Designing a nanobody against the ribonuclease P protein

The binder covers a face of the bacterial ribonuclease P protein where strands present aromatic and other nonpolar side chains, bordered by arginines and lysine-bearing loops.

Target: MSVSKRIYTSSFLCFASKNKNPVSEYIISISTKVQKSAVKRNRIKRIIREALRQLLPTLPSPVDCRIFVKKDCSGKKTQDVLKELEVLKTV

Starting nanobody: QVQLVESGGGLVQAGGSLRLSCAASGSTSDIFAEGWYRQAPGKQRDFLAVIISGGETVYADSVKGRFTISRDNAKNTAYLQMNSLKVEDTAVYYCAAELFGEDIGQYWGQGTQVTVSS

Predicted structure:
């Protein structure tokens, strides 16, 4: 993956570029060091996916991004995660 | 907490190669990513490459195909192999580590100078 933007937020480390494909793509990675419970890791992924479902269609062009979760955000609302990831608009 | 020490910088002719090392000590088991950055005089610090603890690598477009990041887990050392060097690669090169856990945050080395002469 070639990267045009590295993004550092309170909860995430993201690497993003414009996508060659006409749709946005993403990968979400969570280490067991961040959250040992698989159930809670799946909950974190669901929150991030819902935020991306709302955000990605609003971007000026499709993106390809990799999102590494660096701290447990299972207690955050979807809108808080969406706000953290709005910087993807600058890719 | 971690301490990062870069080494391997120096003077090299254009077209040449150089390998930088970043030795980590301290809470190294909490490192989830290690990366290389550079800063030329009067410019912002630029991202070059990162290696994630699972082995995945990510490169800036400007260096893809010329630079390779790798890691020796036994030595807690990350490497940046730089090939086909150009005068515009002249900069101070910094290693950074991203930690999770109690020491969450980004930690930086002191930098190593790379000078590419024509």
């Amino acid at each position: 993956m070639s990267v045009s933007k590295r993004i550092y937020t309170s909860s995430f480390l993201c690497f993003a570029s414009k996508n060659k494909n006409p749709v946005s793509e993403y990968i979400i990675s969570i280490s067991t060091k961040v959250q040992k419970s698989a159930v809670k890791r799946n909950r974190i992924k669901r929150i991030i996916r819902e935020a991306l479902r709302q955000l990605l269609p609003t971007l000026p062009s499709p993106v390809d991004c990799r999102i590494f979760v660096k701290k447990d955000c299972s207690g955050k609302k979807t809108q808080d995660v969406l706000k953290e990831l709005e910087v993807l608009k600058t890719v | 907490q971690v301490q990062l020490v870069e080494s391997g910088g120096g003077l090299v002719q254009a077209g040449g190669s150089l390998r930088l090392s970043c030795a980590a000590s301290g809470s190294t088991s909490d490192i989830f990513a290690e990366g290389w950055y550079r800063q030329a005089p009067g410019k912002q610090r630029d991202f070059l490459a990162v290696i994630i603890s699972g082995g995945e690598t990510v490169y800036a477009d400007s260096v893809k195909g010329r630079f390779t990041i790798s890691r020796d887990n036994a030595k807690n050392t990350a490497y940046l192999q730089m090939n086909s060097l150009k005068v515009e690669d002249t900069a101070v090169y910094y290693c950074a580590a991203e930690l999770f856990g109690e020491d969450i945050g980004q930690y930086w080395g002191q930098g190593t100078q790379v000078t590419v002469s024509s």

Numbering is sequential along each chain. All structures and binding effects here, however plausible, are computed predictions rather than measurements.

Initially, the binder's CDR2 covers target Phe15 and Phe68, while CDR1 and CDR3 reach target Lys33 and Lys70. Each trial is compared with the working design, the best so far. Replacements are always in the binder, and the residues they touch are the target's.

Q: Phe32 in CDR1 rests on target Leu13 and Lys70, neighbouring Ala33 grazes Leu13, and Phe100 in CDR3 meets Ser31, Lys33, Val34 and Lys70. How would you characterise binding after Phe32Val, Ala33Gly and Phe100Leu?

A: Predicted binding is impaired, and no reliable pose emerges. Shrinking all three side chains may remove too much nonpolar surface, though their effects cannot be separated.

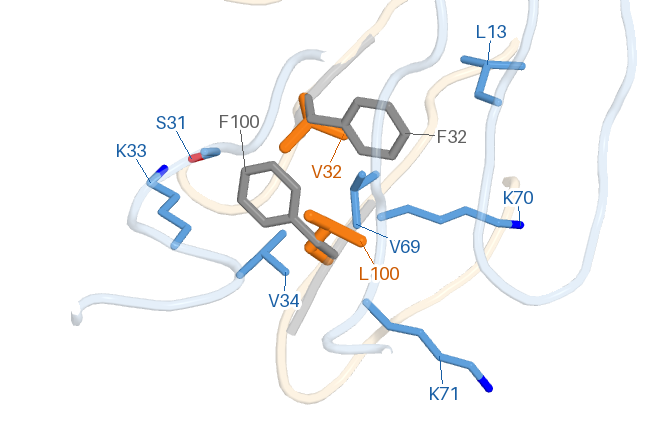
Phe100Leu and Phe32Val overlaid on the earlier pose near target Leu13, Val34 and Lys70, with old side chains gray, new ones orange and target residues blue. Dashes in these pictures mark polar contacts in a single prediction; the text follows the consensus of the predictions, so the two can differ.

Q: Glu98 in CDR3 forms a salt bridge with target Arg6 and lies against Tyr8. What is the impact of Glu98Asp on the bound state?

A: The modelled bound state is stabilised, and Asp98 enters the working design. It trades the salt bridge for a hydrogen bond to Tyr8, while binder Phe32 gains target Phe68 and Val69. The shorter acid may let the binder settle closer.

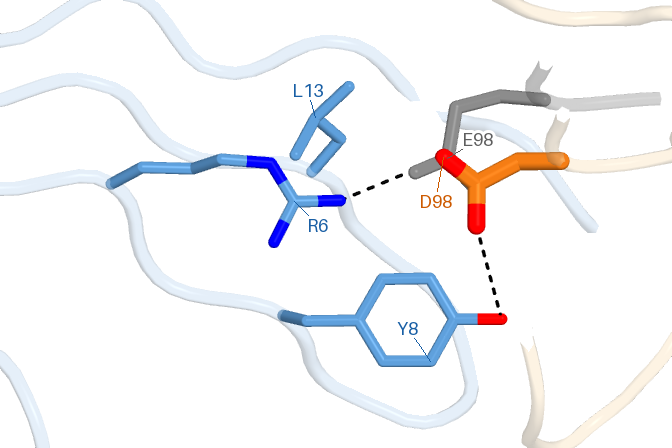
Glu98Asp with target Arg6, Tyr8 and Leu13.

Q: Asp103 in CDR3 forms a salt bridge with target Lys71. What is the binding outcome of Asp103Asn?

A: A predicted reduction. Asn103 finds no lasting partner, and binder Gly101 loses its backbone hydrogen bond to target Lys70. The charge probably helps hold this loop against the lysines.

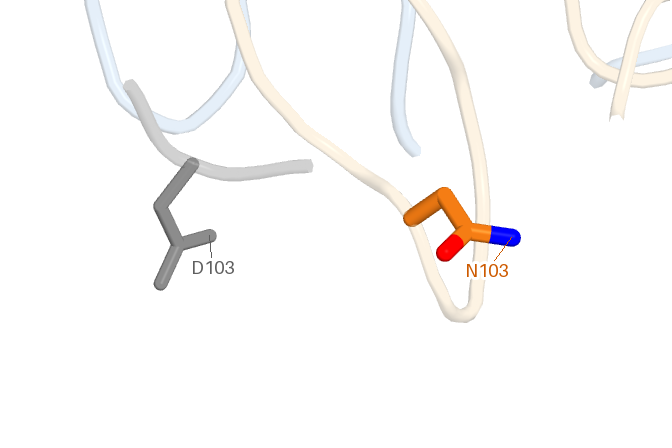
Asp103Asn, with no target residue close enough to draw.

Q: Phe32 contacts target Leu13, Phe68, Val69 and Lys70. In CDR3, Glu102 makes a backbone hydrogen bond to Lys70 and Gly105 brushes Tyr8. Can Phe32Trp, Glu102Phe and Gly105Pro be regarded as beneficial?

A: No, they are predicted to be strongly detrimental, leaving no trustworthy pose. Crowding by the larger rings, lost charge or a stiffened loop could each contribute.

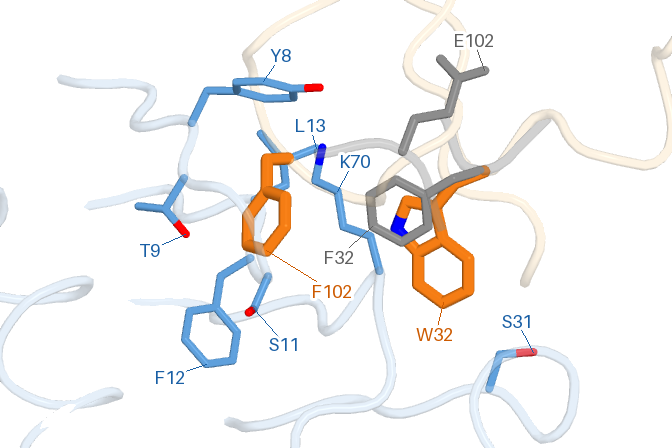
Phe32Trp and Glu102Phe overlaid on the earlier pose near target Tyr8, Leu13 and Lys70.

Q: Val58 in CDR2 touches target Val3 and Phe15. Does Val58Phe leave affinity unchanged?

A: No, predicted affinity increases, and Phe58 joins the working design. The ring keeps both contacts and adds Met1, Arg66 and Phe68, while binder Thr57 gains a backbone hydrogen bond to Met1. Phenylalanine seems to span a patch that valine only partly covers.

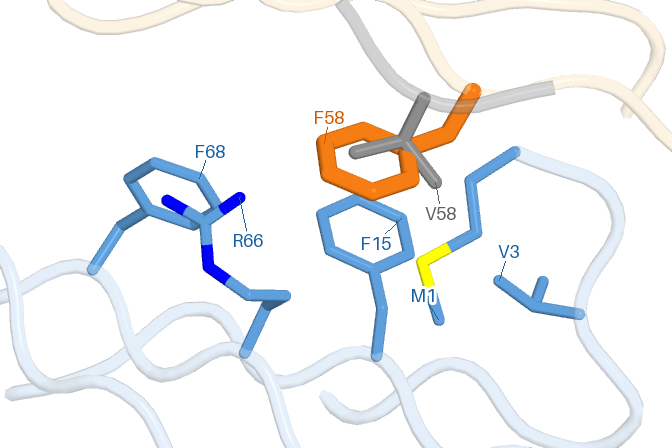
Val58Phe with target Met1, Val3, Phe15, Arg66 and Phe68.

Q: Gly101 in CDR3 shares a backbone hydrogen bond with target Lys70. Would you expect Gly101Asp to help engagement?

A: No, it is expected to hinder engagement. The bond survives, but the acid gains no salt bridge, and binder Thr57 loses its bond to target Met1. The local contacts do not explain the decline.

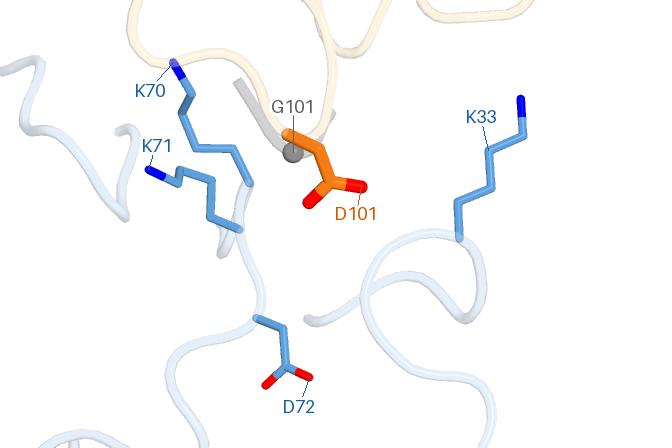
Gly101Asp with target Lys33, Lys70, Lys71 and Asp72.

Q: Phe32 sits against target Leu13, Phe68, Val69 and Lys70, while Tyr59 in CDR2 and Gly101 bond to the backbones of Met1 and Lys70, respectively. How would you characterise binding after Phe32Gly, Tyr59Gly and Gly101Asn?

A: Computed binding is impaired. Gly32 holds no steady contact, Gly59 bonds to Val3 instead, and Asn101 adds a hydrogen bond to the Lys33 backbone. Losing the ring at 32 plausibly outweighs that gain, although it is not tested alone.

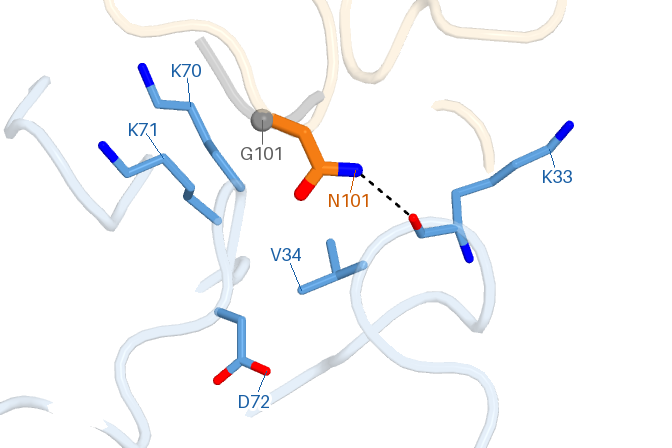
Gly101Asn with target Lys33, Val34 and Lys70.

Q: Ile52 in CDR2 touches target Phe15 and Phe68, Phe58 spans Met1, Val3, Phe15, Arg66 and Phe68, and Glu102 skims Ser10 and Lys70. How do Ile52Met, Phe58Leu and Glu102Tyr affect the bound state?

A: The modelled bound state is greatly destabilised. Met52 adds Leu13 and Tyr102 makes a backbone hydrogen bond to Lys70, but Leu58 keeps only Val3 and Phe15, and the backbone bonds to target Met1 disappear. Reduced coverage at 58 is one likely contributor.

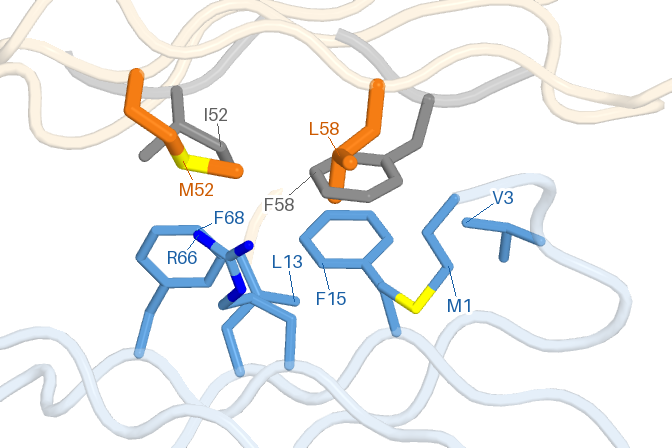
Phe58Leu and Ile52Met with target Val3, Leu13, Phe15 and Phe68.

Q: Phe58 reaches from target Met1 and Val3 across Phe15 to Arg66 and Phe68. What is the binding outcome of Phe58Pro?

A: A reduction is predicted. Proline retains only Met1 and Phe15, and binder Thr57 loses its bond to Met1. This small ring probably lacks the reach, and it also restricts the backbone.

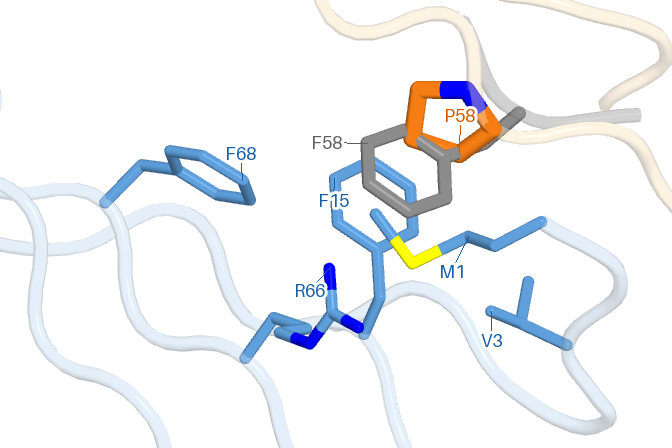
Phe58Pro with target Met1, Phe15, Arg66 and Phe68.

Q: Binder Ser29 in CDR1 makes a backbone hydrogen bond to target Lys33, while Phe32 and Phe58 flank target Phe68. Can Ser29Asn, Phe32Arg and Phe58Tyr be regarded as beneficial?

A: No, the prediction is severely detrimental, with no dependable pose. Arginine at 32 would bring positive charge to nonpolar residues beside target Lys70, a plausible mismatch. Tyr58 cannot be judged separately.

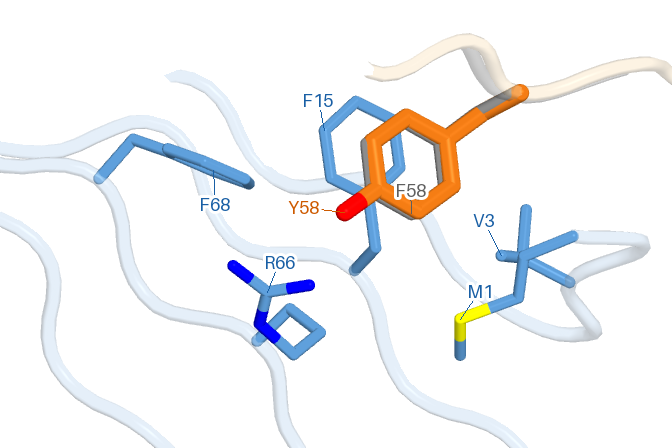
Phe58Tyr overlaid on the earlier pose near target Phe15, Arg66 and Phe68.

Q: Phe58 covers the patch around target Phe15, Gly101 bonds to the Lys70 backbone, and Gln106 in CDR3 leans on Tyr8. Do Phe58Thr, Gly101Asp and Gln106Glu leave affinity intact?

A: No, predicted affinity drops. The pose shifts, with Thr58 touching only Phe68 and Asp101 grazing Lys71. Glu106 gains a salt bridge to Arg6 and a hydrogen bond to Tyr8, apparently too little to offset the losses.

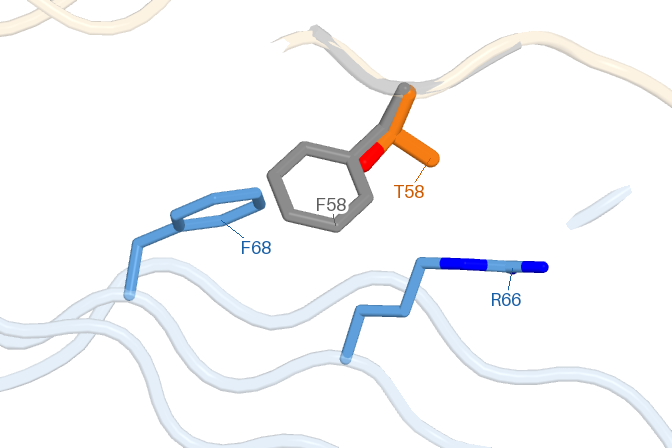
Phe58Thr with target Arg66 and Phe68.

Q: In CDR3, Gly101 bonds to the backbone of target Lys70, Ile104 brushes that lysine, and Gln106 rests on Tyr8. Would you expect Gly101Asp, Ile104Thr and Gln106Ala to help engagement?

A: Yes, they are predicted to help, and all three enter the working design. The new residues only graze Lys71, Tyr8 and Arg6, respectively, but the pose shifts. Binder Asp98 gains a salt bridge to target Arg6, and binder Glu56 a hydrogen bond to target Ser29. Since Asp101 alone fares worse, the benefit probably involves its companions and the repositioning.

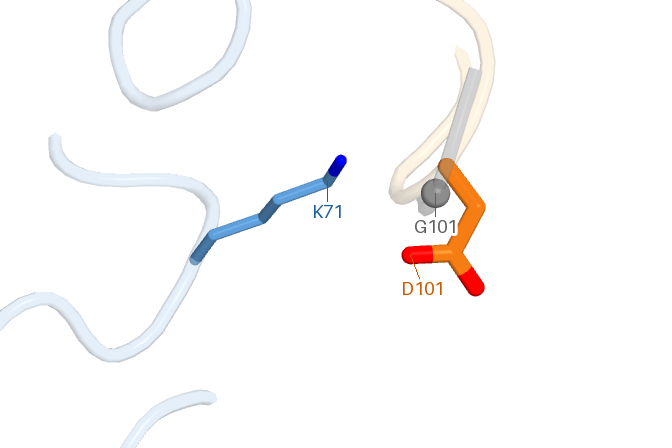
Gly101Asp with target Lys71.

Q: Phe100 now only skims target Val34, Lys70 and Lys71. How would you characterise binding after Phe100Gly?

A: Predicted binding is impaired. Gly100 still grazes both lysines, so the contacts explain little. Glycine may leave the loop too flexible.

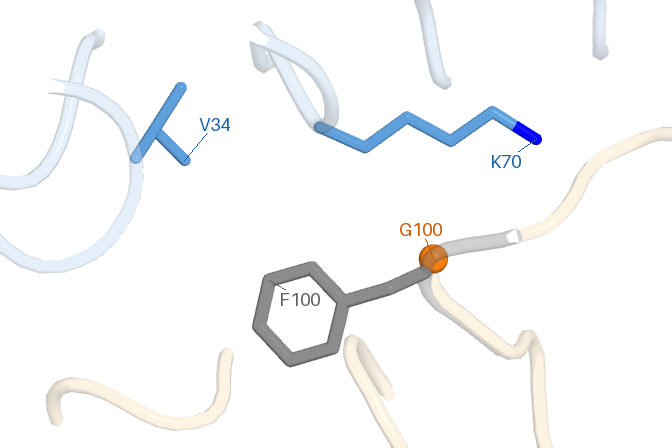
Phe100Gly with target Val34 and Lys70.

Q: Glu56 in CDR2 hydrogen-bonds to target Ser29, forms a salt bridge with Arg66 and touches Phe68. What is the impact of Glu56Ser on the bound state?

A: The modelled bound state is about as stable, and the working design stays. Ser56 has no lasting contact, but gains elsewhere, including a backbone hydrogen bond from binder Ser53 to target Ser31, may compensate.

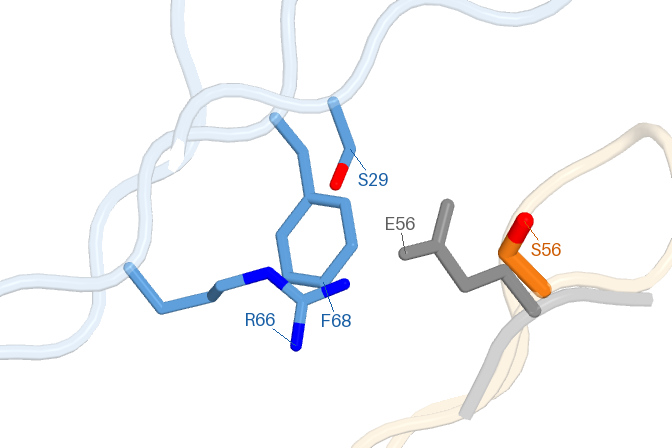
Glu56Ser with target Ser29, Arg66 and Phe68.

Q: Phe100 brushes target Val34, Lys70 and Lys71, Glu102 makes a backbone hydrogen bond to Lys70, and Ala106 grazes Arg6. What is the binding outcome of Phe100Leu, Glu102Ser and Ala106Asp?

A: No meaningful shift is predicted, so none is kept. Leu100 makes only light contact, and Ser102 lies against Tyr8. Asp106 forms a salt bridge with Arg6 as binder Asp98 loses its own, suggesting an even exchange.

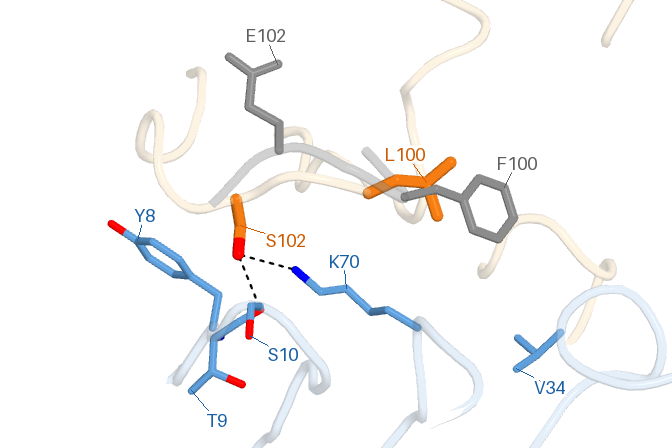
Glu102Ser and Phe100Leu with target Tyr8, Ser10, Val34 and Lys70.

Q: Ser53 in CDR2 makes a backbone hydrogen bond to target Lys33, Asp103 touches Ser10, and Gly105 skims Arg6 and Tyr8. Can Ser53Thr, Asp103Glu and Gly105Gln be regarded as beneficial?

A: No, they are predicted to be inconsequential and are set aside. Thr53 loses the bond, Glu103 keeps Ser10, and Gln105 has no steady partner. A new backbone hydrogen bond from binder Leu99 to target Tyr8 may balance the loss.

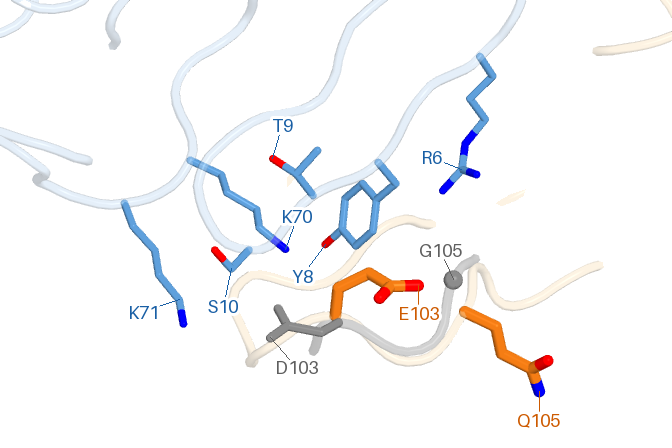
Asp103Glu and Gly105Gln with target Arg6, Tyr8 and Ser10.

Q: Asp98 forms a salt bridge with target Arg6 and touches Leu13, while Thr104 grazes Tyr8 and Gly105 grazes Arg6 and Tyr8. Do Asp98Tyr, Thr104Asp and Gly105Met leave affinity intact?

A: Yes, predicted affinity is about the same, and the working design stays. Tyr98 hydrogen-bonds to Arg6 and lies against Arg6, Tyr8 and Leu13. Asp104 bonds to the Tyr8 backbone, which may help replace the salt bridge, while Met105 only brushes that tyrosine.

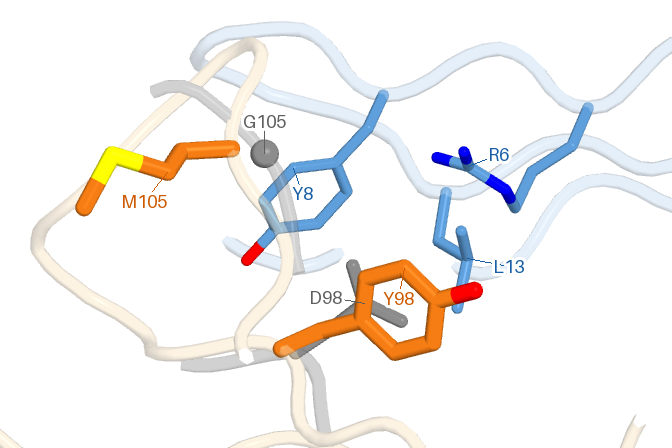
Asp98Tyr and Gly105Met with target Arg6, Tyr8 and Leu13.

The best design overall carries Val58Phe, Glu98Asp, Gly101Asp, Ile104Thr and Gln106Ala. It is predicted to bind far better than the start, with a confidently modelled interface.

Final nanobody: QVQLVESGGGLVQAGGSLRLSCAASGSTSDIFAEGWYRQAPGKQRDFLAVIISGGETFYADSVKGRFTISRDNAKNTAYLQMNSLKVEDTAVYYCAADLFDEDTGAYWGQGTQVTVSS

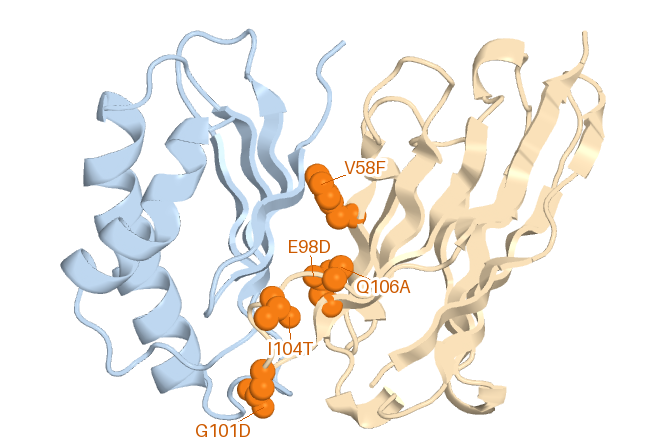
The final complex, with target pale blue, binder pale orange and side chains that differ from the start as orange spheres.

For this target, the predictions favor nonpolar coverage of its Leu13, Phe15 and Phe68. Phenylalanine at binder position 58 has direct support, with binder Phe47, Val50 and Ile52 completing the patch. Phenylalanine at binder 32 also appears important, although it is only ever replaced in combination.

Around that core, the predictions favor acids near the target's positive charges, particularly binder Asp98 by target Arg6. Individual salt bridges seem negotiable, since binder Glu56 can go at little cost and Tyr98 is tolerated with other replacements. Binder Ser53 and Glu102 add backbone hydrogen bonds to target Lys33 and Lys70.

On the binder, the predictions argue against shrinking position 58, putting glycine at 100, neutralising Asp103 where it pairs with target Lys71, or adding Asp101 without accompanying changes to CDR3.